A leucine on an exposed strand sits at the heart of our site, with methionine and another leucine on a nearby helix and a pair of prolines in a loop. The target is a PARP catalytic domain-containing protein from Percomorphaceae, and the binder is a helical minibinder of 65 residues.

Target sequence: MYFQWAEDDFLPPGVIRVDCEGPRDGTTYVMYHGTTSARAKSILMTGFHQSPDGMLGPGVYLSRDLEKASRYPIGHPEYDRVVIKVIVNVGKVIVINYQNHPLKKTWQYNGYNTAWVPPGCGMVKSGLEENCVWDTSRILIIGTIEPKPVQGAWGSAWGSAWGYR

Starting binder: MKFSVFNTYKALRELIRAFVEGKSVDEILRKYRDKAKELSAEDRRYFIKRLEKIKRFAKELAAKQ

Folding the sequences together gives this model.
């Protein structure tokens, strides 16, 4: 069974969805956070809280890639995942592109607002980018994206349900 | 829980347009605050706080137009 992770195509003025390079200092991006339905409810009610210990230390882990975010949590049933859509002013960005980077878990205390792991640098199993934002006040939640079953093995049942809206 | 009730990107779009056009945002905010009456008291409190943040952000974005 396939799921689609479709989003509204609205992009606020001056907000960037994705570019070819890492996030640039002072730029505001759309980012995504994939989680379980239960955790998404908590985040929507109380806002994001820093992860206490992740690859890049405390912070909120986000991606500019919706498809990547939709894969998380790894091993959790896709029907029970929710992607939270946010807008983030990244502030001052540090690139952390190898495992022994001296600021890997301490960039937060060294004048940086966002740590970025480039795609394909060997730090993330998926090979996709990762951002860690320490200051949760930089993160504005603007909505959610839920998985929609794709018409195929279940197509006629879903077609009927949508027709009665 | 219906997550769609917490989607505020439509509010953001409406607010940016209103600020760019120099129009009052009161009617837009009233509409979304009325929608929030469908929520529990606790959920409504969080929704209203987020709506205020979205209004401030929309105003900032409109000023850059």
């Amino acid at each position: 069974m396939y799921f689609q992770w479709a989003e509204d195509d609205f992009l606020p003025p001056g907000v960037i969805r994705v570019d070819c390079e890492g996030p640039r200092d002072g730029t505001t991006y759309v980012m995504y956070h994939g989680t379980t339905s239960a955790r998404a409810k908590s985040i929507l009610m109380t806002g994001f809280h820093q992860s206490p210990d992740g690859m890049l230390g405390p912070g909120v882990y986000l991606s500019r890639d919706l498809e990547k975010a939709s894969r998380y949590p790894i091993g959790h049933p896709e029907y029970d995942r929710v992607v939270i859509k946010v807008i983030v002013n990244v502030g001052k960005v540090i690139v952390i592109n190898y495992q022994n980077h001296p600021l890997k878990k301490t960039w937060q205390y060294n004048g940086y607002n966002t740590a970025w792991v480039p795609p394909g640098c060997g730090m993330v199993k998926s090979g996709l980018e990762e951002n860690c934002v320490w200051d949760t006040s930089r993160i504005l939640i603007i909505g959610t994206i839920e998985p929609k079953p794709v018409q195929g093995a279940w197509g006629s049942a879903w077609g009927s349900a949508w027709g009665y809206r | 829980m219906k997550f769609s009730v917490f989607n505020t990107y439509k509010a953001l779009r409406e607010l940016i347009r209103a600020f760019v056009e120099g129009k009052s945002v009161d009617e837009i905010l009233r509409k979304y605050r009325d929608k929030a009456k469908e929520l529990s008291a606790e959920d409504r409190r969080y929704f209203i706080k987020r709506l205020e943040k979205i209004k401030r952000f929309a105003k900032e974005l409109a000023a850059k137009q």

Each round makes replacements in the incumbent, the best binder so far, and is judged against it. All structures and binding effects here are computed estimates that only experiments could confirm.

## Round 1: M1R/T8L

What verdict would you give M1R/T8L for binding the target?

Prediction: Unfavourable; binding drops sharply.

The binder's M1 rests against target K41, while its T8, in helix 1, hydrogen-bonds to the backbone of target I142. Leucine lacks threonine's hydroxyl, which may matter, but the variant cannot be placed reliably and either replacement could be responsible.

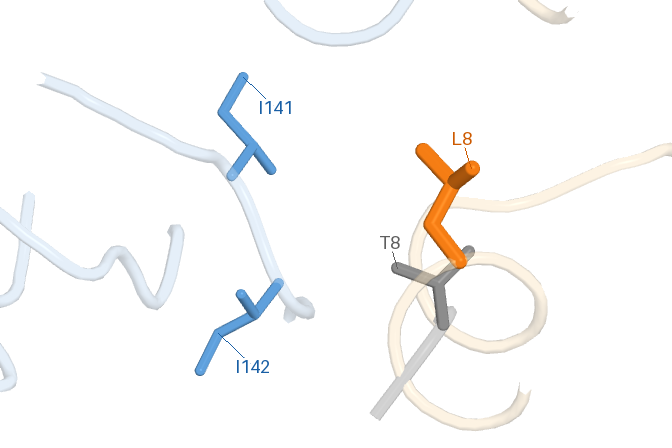
T8L near target I141 and I142, with the old side chain gray, the new one orange and target residues blue. Throughout, dashed lines are the polar contacts of just the one model drawn; only those that persist from model to model count as bonds in the text.

## Round 2: E42D

Does E42D weaken binding?

Prediction: Yes, severely.

E42, in binder helix 3, has no lasting contact with the target, yet shortening it leaves no convincing bound arrangement. The contacts do not explain this.

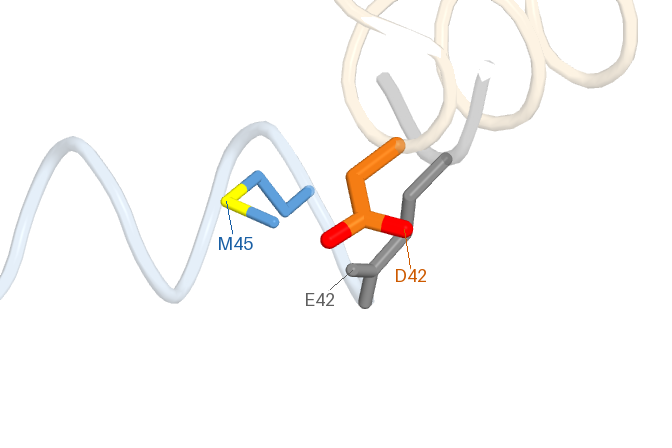
E42D near target M45, with the variant laid onto the incumbent's pose.

## Round 3: R50M/Q65M

With R50M/Q65M, does the binder become less sticky toward the target?

Prediction: Yes, much less sticky.

R50 in binder helix 3 lies against target I141, and the terminal Q65 against target P13. Both lose polar groups, and the docking becomes uncertain. We cannot separate their effects.

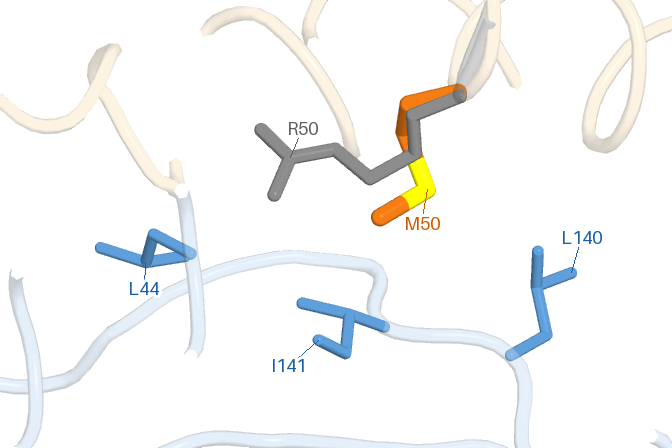
R50M near target L44, L140 and I141, with the variant laid onto the incumbent's pose.

## Round 4: N7Q/L61V

Can you tell me whether N7Q/L61V makes a weaker binder?

Prediction: Yes, a far weaker one.

The binder's N7 hydrogen-bonds to target T144, and its L61 meets target V15. A longer amide might misalign the bonding, or valine might fall short, but we have no dependable complex to check.

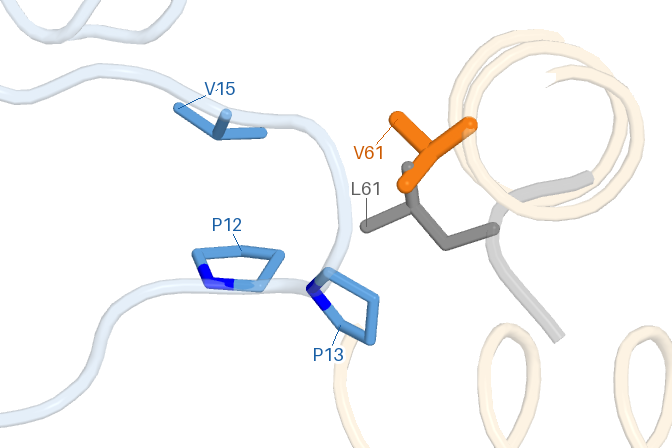
L61V beside target P12, P13 and V15.

## Round 5: S4F

How would you judge S4F for binding?

Prediction: Favourable; binding rises greatly.

The serine in binder helix 1 only grazes target E146. Phenylalanine instead settles against target M45, plausibly burying that greasy side chain. Elsewhere, binder R56 gains a hydrogen bond to the backbone of target S137, suggesting that the binder reseats as a whole. S4F is carried forward.

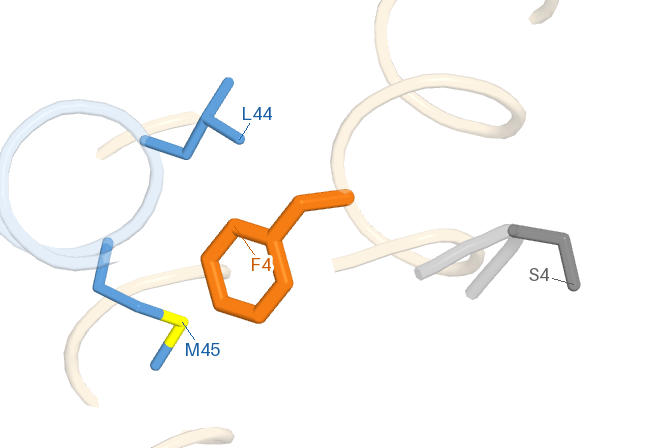
S4F beside target L44 and M45, with the old binder laid onto the new pose.

## Round 6: R13W

Does R13W loosen the binder's hold?

Prediction: Yes, it does.

In the incumbent, R13 of helix 1 leans on target F10. Tryptophan trades that for target L11, P12 and P13. Its rigid ring may suit this loop poorly, though the contacts alone do not show why. Arginine stays.

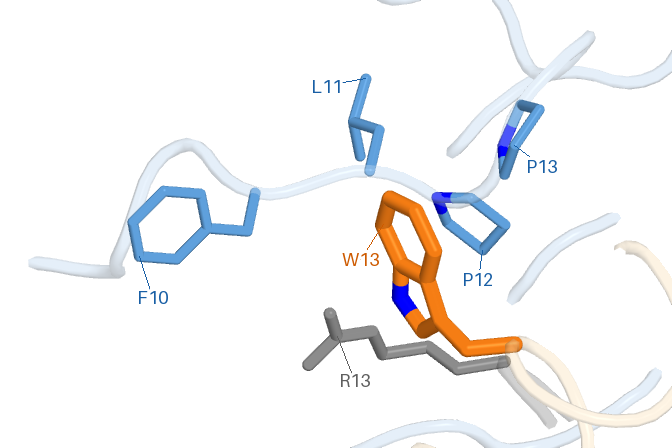
R13W beside target F10, L11, P12 and P13.

## Round 7: F4W/I54Y

Is the F4W/I54Y variant less sticky?

Prediction: Yes, by a wide margin.

The binder's F4 covers target M45, and its I54 sits on target L140. With both enlarged, no trustworthy placement emerges. Crowding at either position is a reasonable guess.

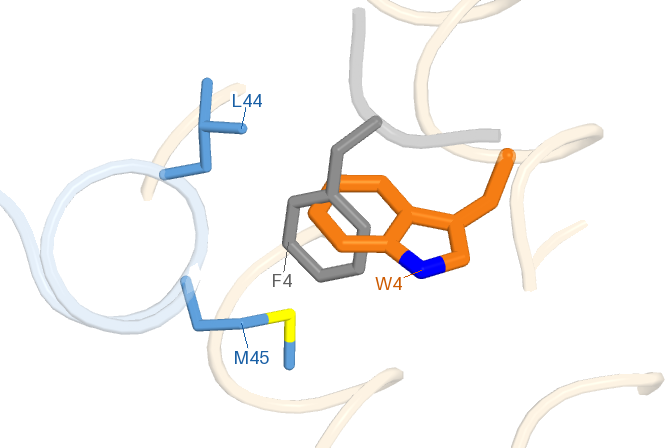
F4W near target L44 and M45, with the variant laid onto the incumbent's pose.

## Round 8: R13M/Y46L

Would you expect R13M/Y46L to make a weaker binder?

Prediction: Not weaker; stronger, in fact.

Binder position 13 moves from target F10 to P12 and P13, whose nonpolar rings may suit a flexible methionine. In helix 3, leucine only brushes target M45 and T46, where tyrosine made fuller contact. Binder V5 also gains target L44, while binder Y9 loses target F10. Both replacements enter the incumbent, though this round cannot divide the credit.

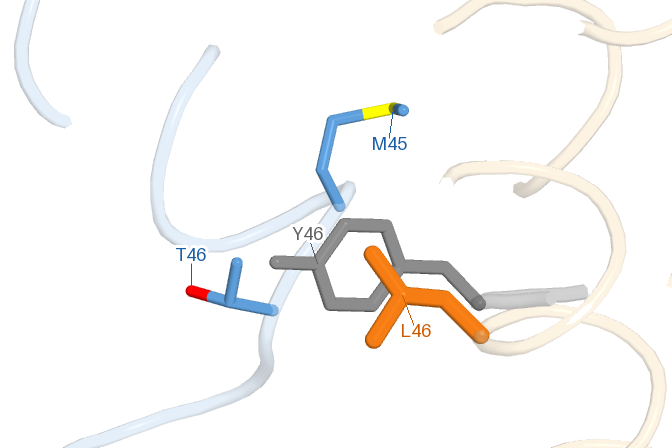
Y46L beside target M45 and T46.

## Round 9: R30K/L46Y

What is your verdict on R30K/L46Y?

Prediction: Neutral; binding is about flat.

Binder position 30, in helix 2, holds no steady contact either way. The restored tyrosine meets target T46 without evident benefit, which suggests that R13M supplies the previous round's gain. The incumbent stands.

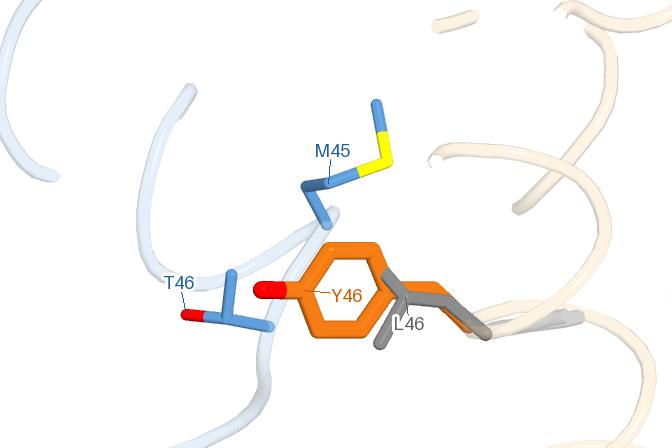
L46Y beside target M45 and T46.

## Round 10: M13V/K53V

Does M13V/K53V weaken binding?

Prediction: Yes, it weakens it.

The binder's K53 hydrogen-bonds to the backbone of target T136 and I139 and lies along S137 and L140. Valine there merely skims L140, and valine at binder position 13 hardly reaches target P12. Both positions appear to need length, though their shares of the loss are unknown.

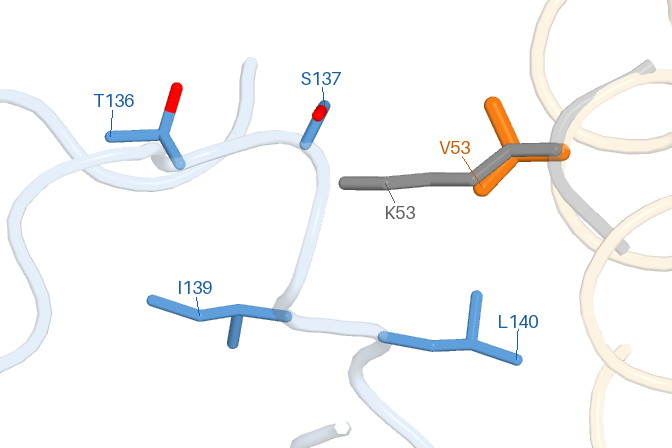
K53V beside target T136, S137, I139 and L140.

## Round 11: R50W/K64Y

With R50W/K64Y, does the binder lose stickiness?

Prediction: Yes, a great deal.

The incumbent's R50 hydrogen-bonds to the backbone of target L44 and M45, and its K64 to that of target G26. Flexible basic side chains are good partners for backbone carbonyls, and aromatic rings probably cannot reproduce that geometry. The variant finds no clear seat.

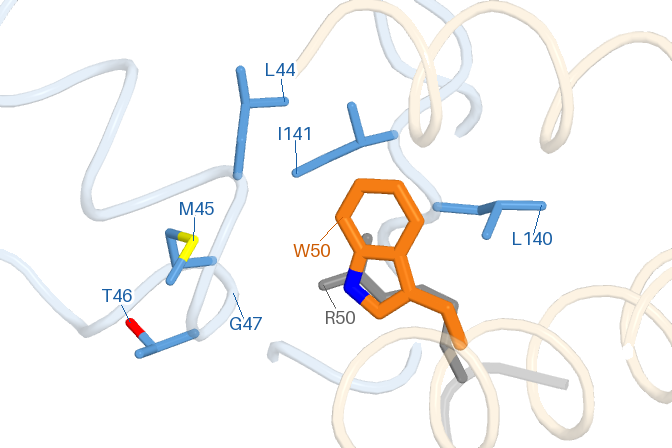
R50W among target L44, M45, T46, G47, L140 and I141.

## Round 12: I54W

Might I54W make this a weaker binder?

Prediction: Yes, a much weaker one.

The binder's I54 rests on target L140, and tryptophan here is enough to leave the docking unresolved. Space is probably tight, which also fits the result with tyrosine in round 7.

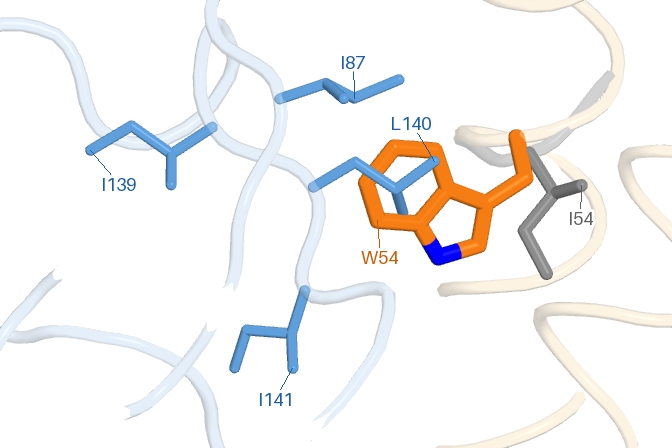
I54W near target I87, I139, L140 and I141, with the variant laid onto the incumbent's pose.

## Round 13: F6E/F47W

What verdict does F6E/F47W deserve?

Prediction: Neutral; binding is roughly unchanged.

Although F6 touches target L44 in the starting design, neither binder position now engages the target steadily, before or after replacement. Binder Y9 and M13 pick up target F10 to no apparent advantage, so we keep the incumbent.

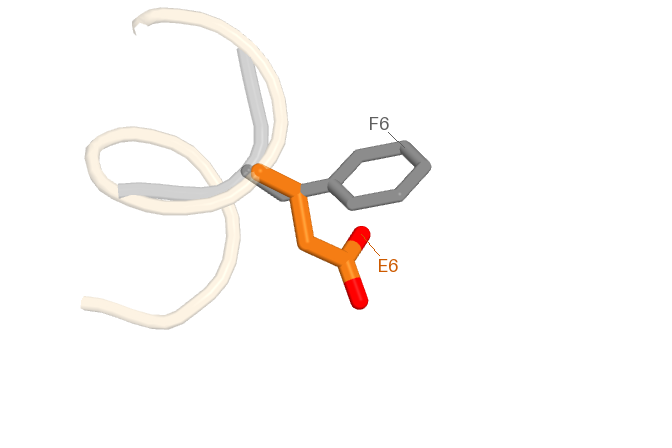
F6E, with no target residue close enough to draw.

## Round 14: F4L/F57W

Does F4L/F57W weaken the interaction?

Prediction: Yes, greatly.

Leucine at binder position 4 gives up target M45 and scarcely reaches L44. Tryptophan at 57 keeps target I87, R138, I139 and L140 and adds V88 and N89. Meanwhile, binder T8, D43 and K53 lose their packing against target L140, M45 and S137, respectively. Uncovering M45, wedging the interface apart with a larger ring, or both could explain the loss.

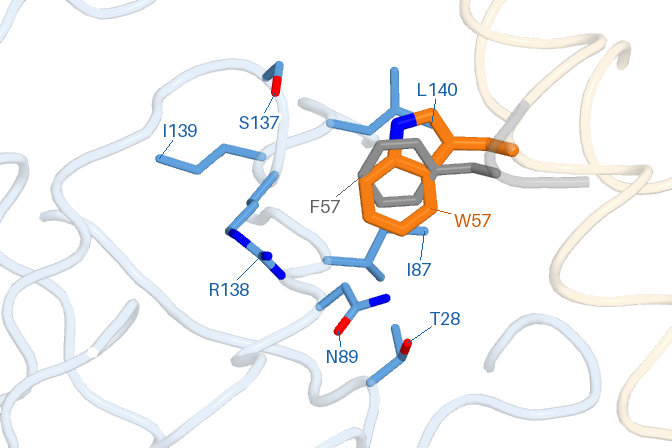
F57W among target T28, I87, N89 and S137 through L140.

## Round 15: Y9R/R45K

With Y9R/R45K, does the binder become less sticky?

Prediction: No, it becomes stickier.

The binder's Y9 lies on target P12. Arginine instead forms a salt bridge with target D8, rests against F10 and hydrogen-bonds to the I142 backbone. Binder M13 also gains target F10. These gains seem to outweigh the nearby positive charge of target K85 and binder V5's lost contact with target L44. Binder position 45 has no stable contact either way, so Y9R is the likelier cause, though it is not tested alone. Both are kept.

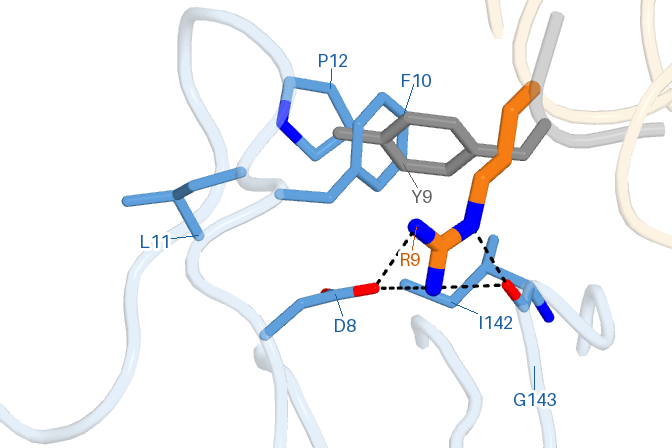
Y9R among target D8, F10, L11, P12, I142 and G143.

## Round 16: F57Y/L61E

Can you say whether F57Y/L61E makes a weaker binder?

Prediction: Yes, far weaker.

The binder's F57 nestles among target I87 and R138 through L140, and its L61 against target G14, V15 and T28. Burying a hydroxyl or a carboxylate on this largely nonpolar surface is probably costly, but the variant yields no reliable structure to confirm it.

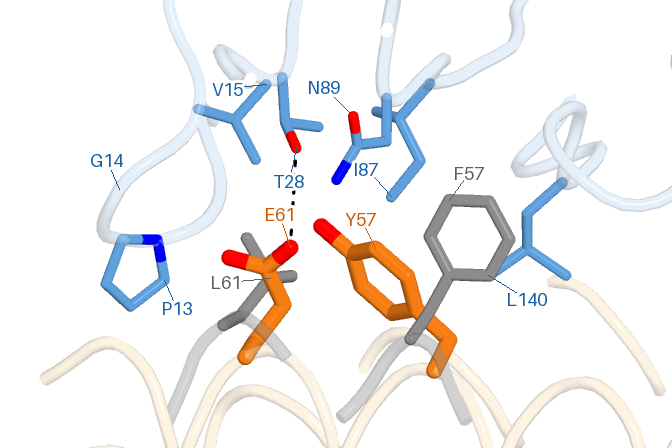
F57Y/L61E near target P13, G14, V15, T28, I87, N89 and L140.

## What the target wants

The best design carries S4F/Y9R/R13M/R45K/Y46L. It is predicted to bind far better than the start, with a confidently modelled interface.

Final binder: MKFFVFNTRKALMELIRAFVEGKSVDEILRKYRDKAKELSAEDRKLFIKRLEKIKRFAKELAAKQ

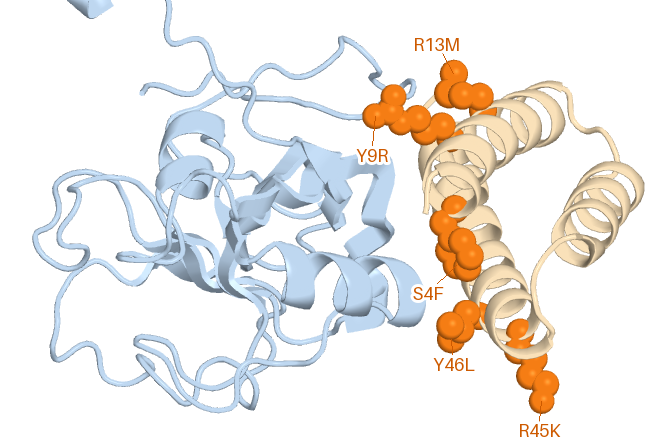
The final complex, with the target pale blue, the binder pale orange and side chains that differ from the start as orange spheres.

In binder helix 1, the predictions favour phenylalanine at 4 against target M45, the clearest single gain. From paired replacements, they also favour arginine at 9 beside target D8 and methionine at 13 over target F10, P12 and P13.

In helix 3, they favour keeping the hydrophobic I54 and F57 around target L140, and L61 against target V15. Long basic side chains at binder positions 50, 53 and 64 supply hydrogen bonds to the target's backbone, while position 46 appears to accept leucine or tyrosine.

The predictions argue against tryptophan at binder positions 13 and 54, and against aspartate at 42. With less certainty about individual blame, they also discourage valine at 13 or 53, aromatic rings at 50 or 64, added polarity at 57 or 61, and resizing the phenylalanines at 4 and 57.